Engineer: The target is an excisionase-family DNA binding domain-containing protein from Methylobacterium pseudosasicola.

Target: MTANERGQTGAKTISVEEAGRWLGVSRNTAYEAAGRGEIPTIKIGRLLRVPVAPFERMLGLSANSAEAA

Starting antibody Fv: VH: EVQLVQSGPELKKPGASVKVSCKASGYNFTDHAINWVRQAPGQGLEWMGWIVPKVGKSTYADDFKGRFVFSLDTSVSTAYLQISSLKAEDTAVYYCERPGVYSNWGQGTLVTVSS VL: DIQVTQSPSSLSASVGDRVTITCITSTDVGSKLNWYQQKPGKVPKLLISGASTLQPGVPSRFSGSGSGTDFTLTISSLQPEDVATYYCLQYNYLPLTFGQGTKVEIK

Here is the predicted structure of the unmutated complex.
Amino acid sequence: MTANERGQTGAKTISVEEAGRWLGVSRNTAYEAAGRGEIPTIKIGRLLRVPVAPFERMLGLSANSAEAA
Amino acid sequence: EVQLVQSGPELKKPGASVKVSCKASGYNFTDHAINWVRQAPGQGLEWMGWIVPKVGKSTYADDFKGRFVFSLDTSVSTAYLQISSLKAEDTAVYYCERPGVYSNWGQGTLVTVSS
Amino acid sequence: DIQVTQSPSSLSASVGDRVTITCITSTDVGSKLNWYQQKPGKVPKLLISGASTLQPGVPSRFSGSGSGTDFTLTISSLQPEDVATYYCLQYNYLPLTFGQGTKVEIK
């Protein structure tokens, strides 16, 4: 499991598969959802990554204004 | 104002099923996950898992994979917990919670399982 | 699963005492640890999010500190209304895991 921590240089990301585990879906389903824009993604080279901050906001785990909570 | 209102207490016999409801109001239901948390009498809090309305899928802690099923009806902003094949050790208060910094708890539903 | 161990399991203190409750996680959870208060007969209430962020409406005598594996909830001056069981929750890894709770009573 990759780091979910903020505060490092640059934005943290997790794999699409790991985002899928938090959502309760398979790897394939997670990639399909990412392709439809249902999971936030950015492209880093050839890799599709899930930025942790938008993902946590999508789940309601952190504040919409991010740092205010 | 945000509210999570749960269905009333249940008295069941071993082997029966129960369905607990959790009706949300005061926020956009699909913007937040819903936690389910168990508290057996005199015991601590135990995370059972959660359901993500945006996707309609659930994640369960290992002890709750099987007889425990989370579901939704988004048309009425309601989450459900169904427990099948009830056992005496399922006797507990079951809470729904909007998790994270916007934490808001339902009032809890006591499920009592006895002969 | 991440284990979360609270200390002490229970304590009894006088009004005005400084009370410290600790939470130790088996793996580094960063700052992703919450503190909850459950008064007798009531539902739990979030006090502290993200290890140290005091929730709106929570009295300033409550504070949280720590990161990584060692976390502390402090009540600077215990009041009668602080009688409750306190729980920590790590949310860095699935499954989410609560500590076993610390029951706080007045002598």

How does it sit?

Analyst: The structures and outcomes are all predictions, with no measurements behind them. HC and LC mark the antibody's heavy and light chains, each numbered sequentially.

HC Trp50 lies against target Trp22, Leu59 and Leu61. Also in CDR-H2, HC Val52, Lys54, Val55 and Lys57 cover target Leu23, Val25, Met58 and Leu59. LC Leu94 and Leu96 meet target Trp22, and LC Lys32 forms a salt bridge with target Glu56. This design is our incumbent, the best so far.

Engineer: What about HC His32Met + Ser58Leu? The histidine grazes target Gly60, and the serine target Leu23 and Gly24.

Analyst: The predicted effect is negative. No reliable binding pose emerges, so contacts cannot explain the loss, and neither change can be singled out.

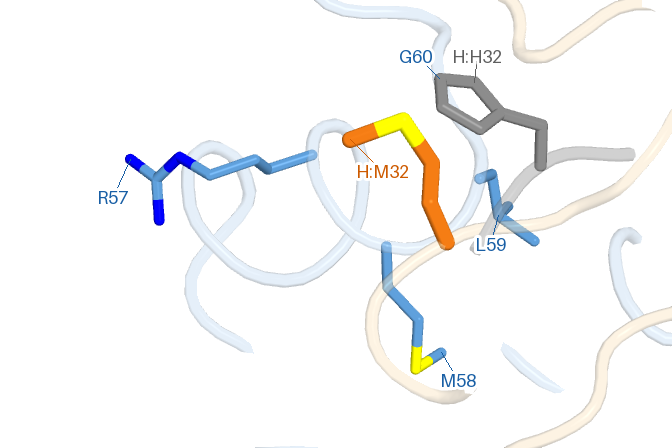
HC His32Met near target Arg57 to Gly60, with the old side chain gray, the new one orange and target residues blue. Each close-up shows one of several predicted models, with close polar atoms joined by dashes; the discussion ignores those that don't recur across predictions.

Engineer: And HC Trp50Gln? The tryptophan touches target Trp22, Leu59 and Leu61, and hydrogen-bonds to the Trp22 backbone.

Analyst: That is predicted to destabilize the complex greatly, and the pose becomes uncertain. Glutamine can donate a hydrogen bond, but probably cannot replace a broad ring against this hydrophobic patch.

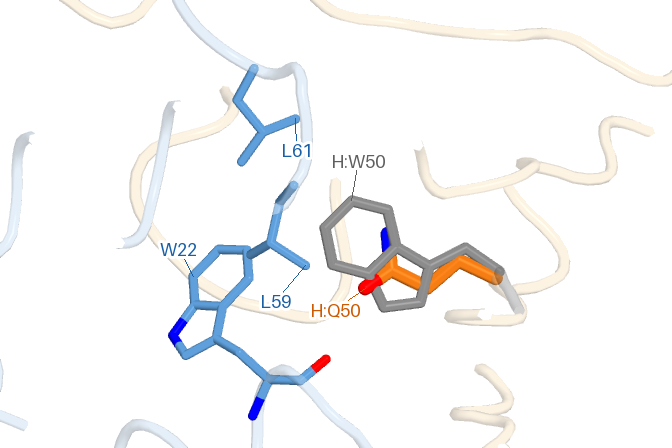
HC Trp50Gln, overlaid on the earlier design's pose, with target Trp22, Leu59 and Leu61.

Engineer: LC Ser31, in CDR-L1, has no lasting target contact. What does LC Ser31Thr do?

Analyst: The predicted effect is neutral. Threonine finds no steady partner either, so the incumbent stays.

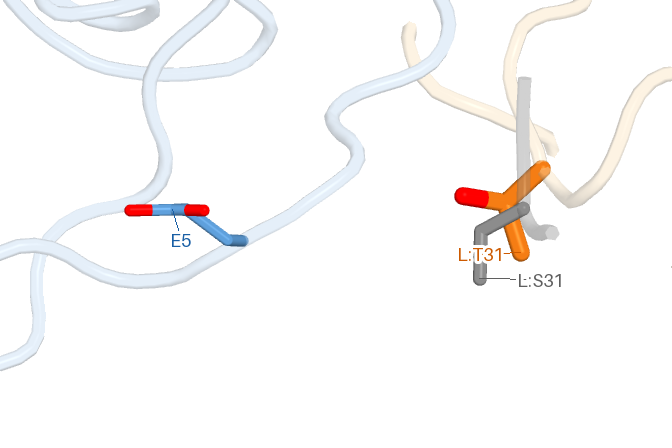
LC Ser31Thr with target Glu5.

Engineer: And LC Ser31Asn, at that same unengaged position?

Analyst: It is predicted to destabilize the complex. The variant cannot be placed with confidence, and the contacts do not reveal why asparagine differs from threonine.

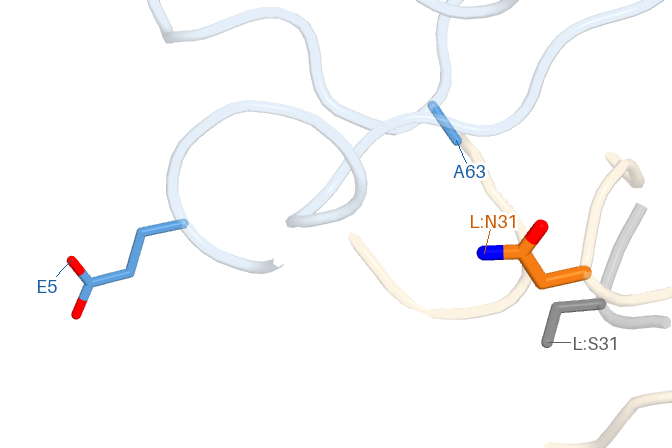
LC Ser31Asn with target Glu5 and Ala63.

Engineer: HC Trp50Met replaces the ring lying against target Trp22, Leu59 and Leu61. How does it fare?

Analyst: The predicted effect is negative, with no dependable pose. Methionine is hydrophobic, which may explain why it costs less than glutamine, but it lacks tryptophan's flat surface and hydrogen-bond donor.

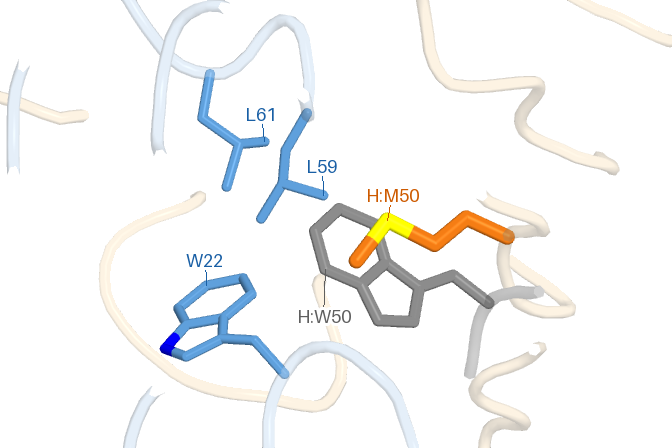
HC Trp50Met with target Trp22, Leu59 and Leu61.

Engineer: What about HC Gly100Ile, in CDR-H3? The glycine only brushes target Gly60.

Analyst: This is predicted to stabilize the complex and becomes the incumbent. HC Ile100 and Val101 both rest against target Leu61 and form backbone hydrogen bonds with target Gly60. HC His32 also gains a bond to the target Arg57 backbone. Isoleucine probably adds hydrophobic contact while steadying a flexible loop.

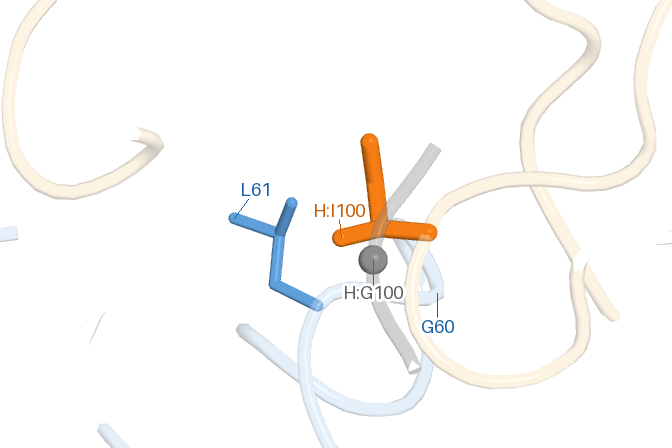
HC Gly100Ile with target Gly60 and Leu61.

Engineer: Consider LC Asn92Met + Tyr93Phe, in CDR-L3. In the incumbent, the asparagine hydrogen-bonds to target Met1 and Thr2, while the tyrosine skims target Thr2 and Trp22.

Analyst: Together they are predicted to destabilize the complex. Both new side chains contact target Thr2, and the heavy chain gains some packing, but the asparagine's hydrogen bonds disappear. That loss may outweigh the gains, though the trial does not separate the changes.

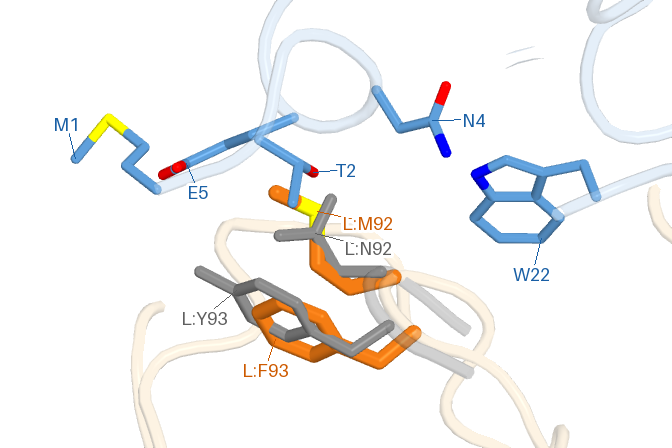
LC Asn92Met + Tyr93Phe with target Met1, Thr2 and Trp22.

Engineer: And HC Asp31Glu? This CDR-H1 aspartate lightly touches target Arg57 and Met58.

Analyst: Predicted stability is essentially unchanged. Glutamate keeps the charge and the same marginal contacts, and is not carried forward.

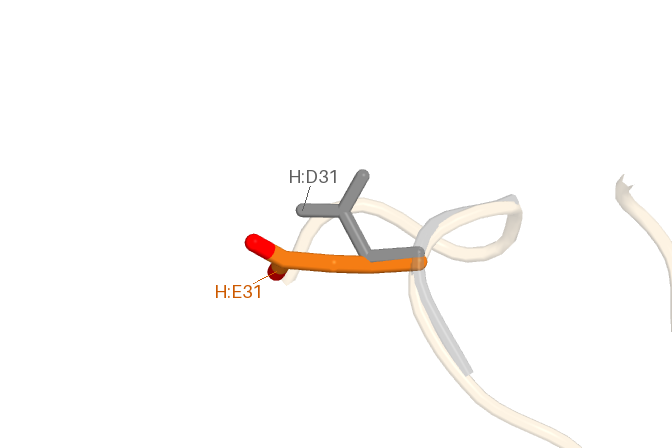
HC Asp31Glu, with no target residue near enough to draw.

Engineer: What about HC Tyr102Phe + LC Tyr93Asn? The HC tyrosine rests on target Gly60 and Ala63; the LC one grazes target Thr2 and Trp22.

Analyst: The predicted effect is neutral, so the incumbent stands. Phenylalanine keeps the same packing, and asparagine just reaches target Trp22. The HC hydroxyl seems dispensable in this setting.

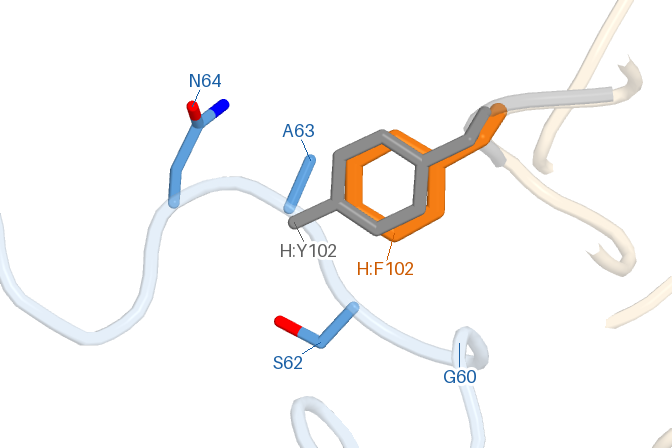
HC Tyr102Phe with target Gly60, Ser62, Ala63 and Asn64.

Engineer: LC Leu94 sits against target Trp22. What happens with LC Leu94Met?

Analyst: The change is predicted to destabilize the complex. Methionine still meets target Trp22, and some packing appears elsewhere, but HC His32, Ala33 and Ile100 lose hydrogen bonds to the target backbone at Arg57, Met58 and Gly60. A different shape here may shift the whole fit.

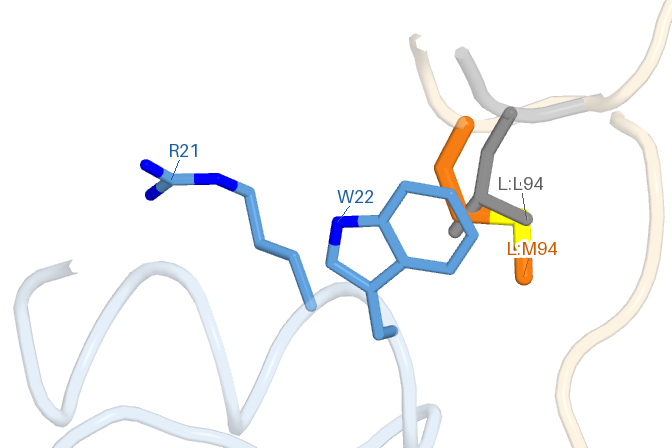
LC Leu94Met with target Arg21 and Trp22.

Engineer: And LC Leu94Ile + Leu96Asp? Both leucines touch target Trp22, the second now only faintly.

Analyst: The predicted effect is strongly negative, and no trustworthy pose results. Placing a charge beside the hydrophobic patch could be costly, but isoleucine's different branching may also contribute.

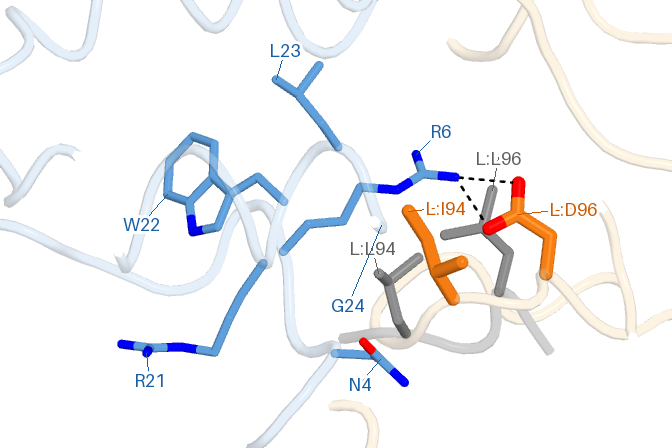
LC Leu94Ile + Leu96Asp with target Arg21, Trp22, Leu23 and Gly24.

Engineer: How about HC His32Asn + Thr59Ser? Both old residues hydrogen-bond to the target backbone, histidine at Arg57 and threonine at Trp22, Leu23 and Gly24.

Analyst: The predicted effect is positive, and both changes enter the incumbent. Asparagine keeps the bond to target Arg57 and settles against Gly60, while HC Tyr102 gains a hydrogen bond to target Glu67. Yet serine gives up threonine's bonds, and HC Ile100 loses its bond to target Gly60. These mixed contacts give no clear explanation, and neither change can take the credit alone.

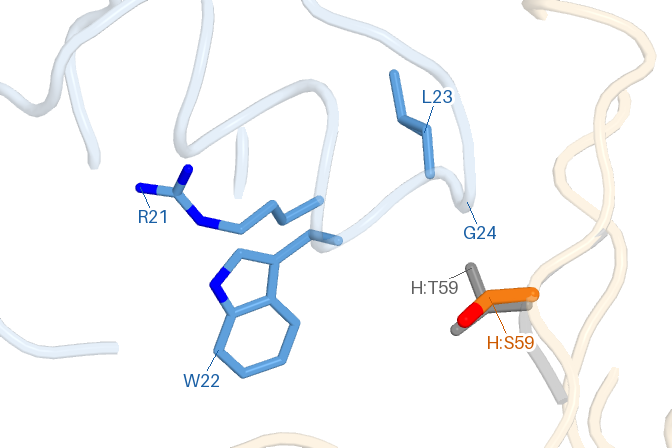
HC Thr59Ser with target Arg21 to Gly24.

Engineer: What does HC Pro99Gly do? The CDR-H3 proline makes only glancing contact with target Leu59 and Gly60.

Analyst: It is predicted to stabilize the complex and is carried forward. Glycine hardly touches the target either, but HC Ile100 regains its backbone bond with target Gly60, while HC Tyr102 lets go of target Gly60 and Glu67. Removing proline's constraint probably helps the neighboring backbone align.

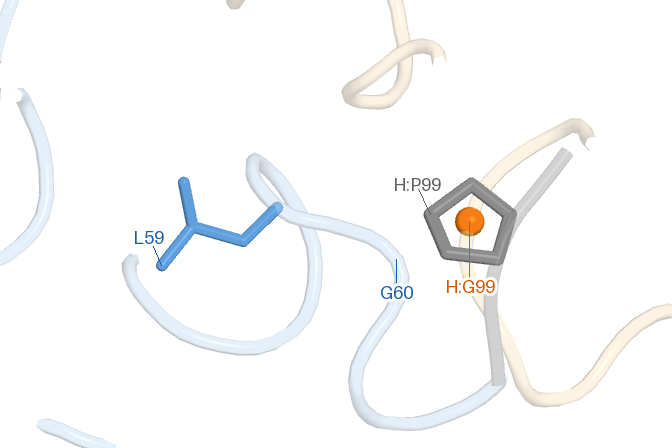
HC Pro99Gly with target Leu59 and Gly60.

Engineer: And HC Asp31Glu on this incumbent? The aspartate still just brushes target Arg57 and Met58.

Analyst: The predicted effect is again neutral, and aspartate stays. Glutamate hydrogen-bonds to target Asn64 but approaches the like charge of Glu67, and HC Ala33 loses its backbone bond with target Leu59. Gain and costs may cancel.

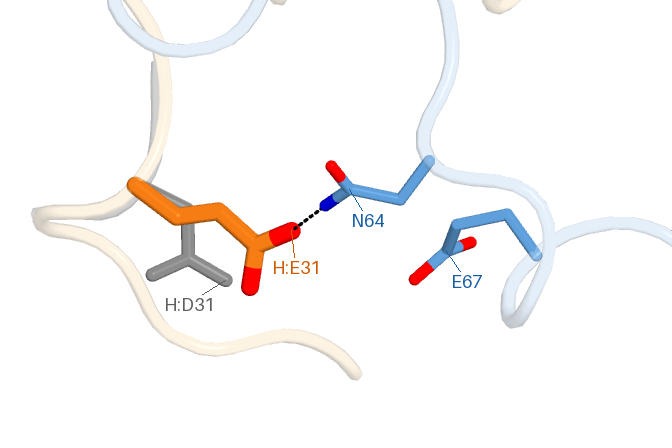
HC Asp31Glu with target Asn64 and Glu67.

Engineer: Consider HC Ala33Ile + Tyr102Ile. The alanine pairs its backbone with target Met58 and Leu59 and nestles against Leu59; the tyrosine contacts target Ala63.

Analyst: This pair is predicted to destabilize the complex severely, leaving no reliable pose. Extra bulk at HC position 33 might obstruct the backbone pairing, although losing the aromatic ring could matter too.

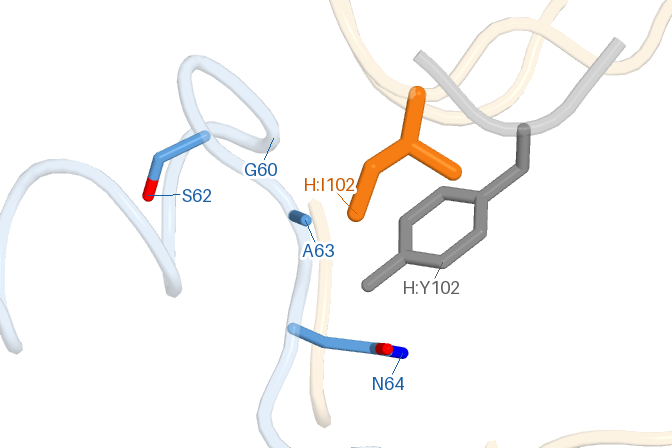
HC Tyr102Ile with target Gly60, Ser62, Ala63 and Asn64.

Engineer: What about HC Lys57Met + Ile100Leu? The lysine lies on target Val25; the isoleucine touches target Leu61 and makes a backbone bond with Gly60.

Analyst: Predicted stability stays about level, so neither is kept. Methionine contacts target Leu23 as well as Val25, and leucine preserves isoleucine's interactions. Both sites appear to accept another side chain with a similar nonpolar stretch.

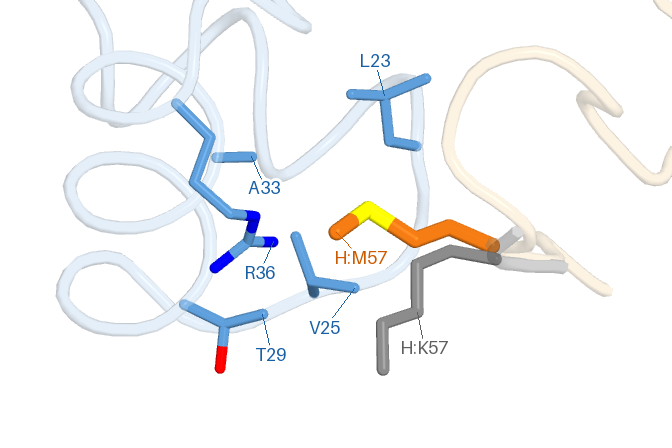
HC Lys57Met with target Leu23, Val25, Thr29, Ala33 and Arg36.

Engineer: And HC Trp50Lys? The tryptophan still spans target Trp22, Leu59 and Leu61, bonding to the Trp22 backbone.

Analyst: The predicted effect is strongly negative. Lysine keeps that hydrogen bond but loses the packing, and HC Asn32 and Ala33 lose contacts too. Added contact between LC Leu96 and target Trp22 does not compensate. With glutamine and methionine, this suggests that the ring's broad surface matters and a donor alone is insufficient.

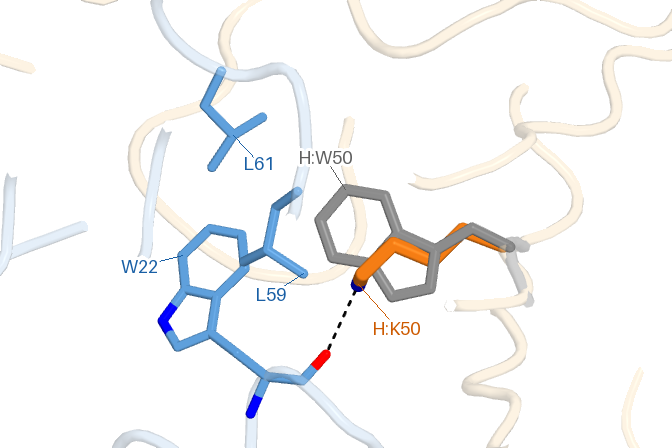
HC Trp50Lys with target Trp22, Leu59 and Leu61.

Engineer: How does HC Gly99Lys fare? The glycine scarcely reaches target Leu59 and Gly60.

Analyst: Its predicted effect is neutral, so glycine remains. Lysine lies against target Gly60, hydrogen-bonds to the Ser62 backbone and forms a salt bridge with Glu67. However, HC Asn32 loses its packing and HC Ala33 a backbone bond, perhaps offsetting the gains. Since lysine matches glycine, the earlier benefit probably comes from removing proline rather than from small size.

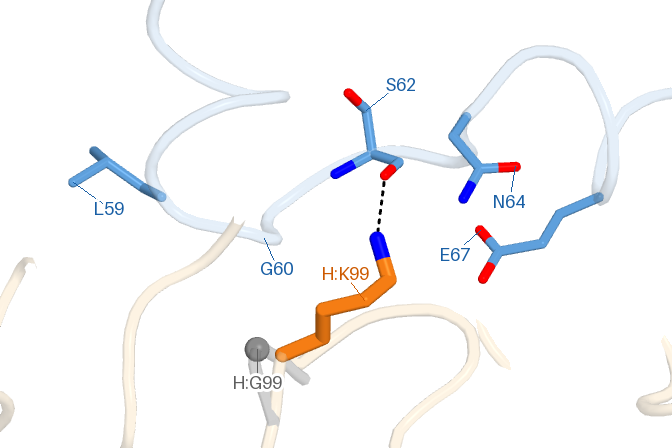
HC Gly99Lys with target Leu59, Gly60, Ser62, Asn64 and Glu67.

Engineer: Which design comes out best overall?

Analyst: The one carrying HC His32Asn + Thr59Ser + Pro99Gly + Gly100Ile. Together these are predicted to stabilize the complex greatly relative to the start, with a confidently modelled interface.

Final design: VH: EVQLVQSGPELKKPGASVKVSCKASGYNFTDNAINWVRQAPGQGLEWMGWIVPKVGKSSYADDFKGRFVFSLDTSVSTAYLQISSLKAEDTAVYYCERGIVYSNWGQGTLVTVSS VL: DIQVTQSPSSLSASVGDRVTITCITSTDVGSKLNWYQQKPGKVPKLLISGASTLQPGVPSRFSGSGSGTDFTLTISSLQPEDVATYYCLQYNYLPLTFGQGTKVEIK

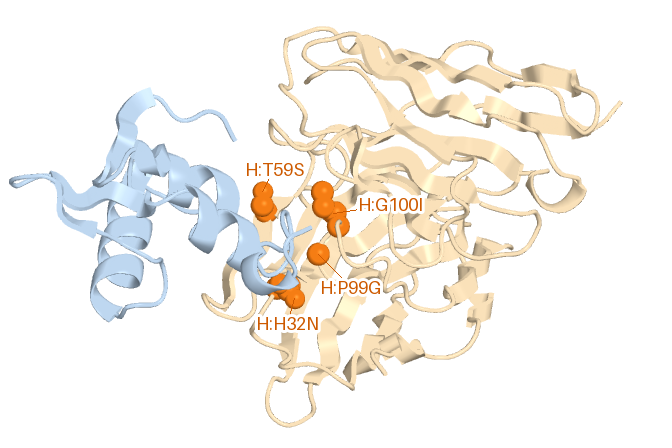
The whole final complex, with the target pale blue, the binder pale orange and side chains that differ from the start as orange spheres.

Engineer: What does this target want from a binder?

Analyst: The predictions favor covering its hydrophobic patch and pairing with the adjoining backbone. For target Trp22, Leu23, Leu59 and Leu61, that means tryptophan at HC 50, supported by HC Val52 and Val55, and leucine at LC 94.

Along target Arg57 to Leu61, they favor a nonpolar side chain such as isoleucine at HC 100, with no proline before it, so that the backbones of HC 100 and 101 can bond to target Gly60. The best design also has a hydrogen-bond donor at HC 32 and a small alanine at HC 33, plus LC Asn92 bonding to the target's N-terminus, though those preferences rest on paired changes. The salt bridge from LC Lys32 persists but is untested.

The predictions argue against replacing HC Trp50 or reshaping LC Leu94 and, less certainly, against a charge at LC 96 or bulk at HC 33. Extra polar contacts with the target's C-terminal tail bring no predicted gain where existing backbone bonds are lost in exchange.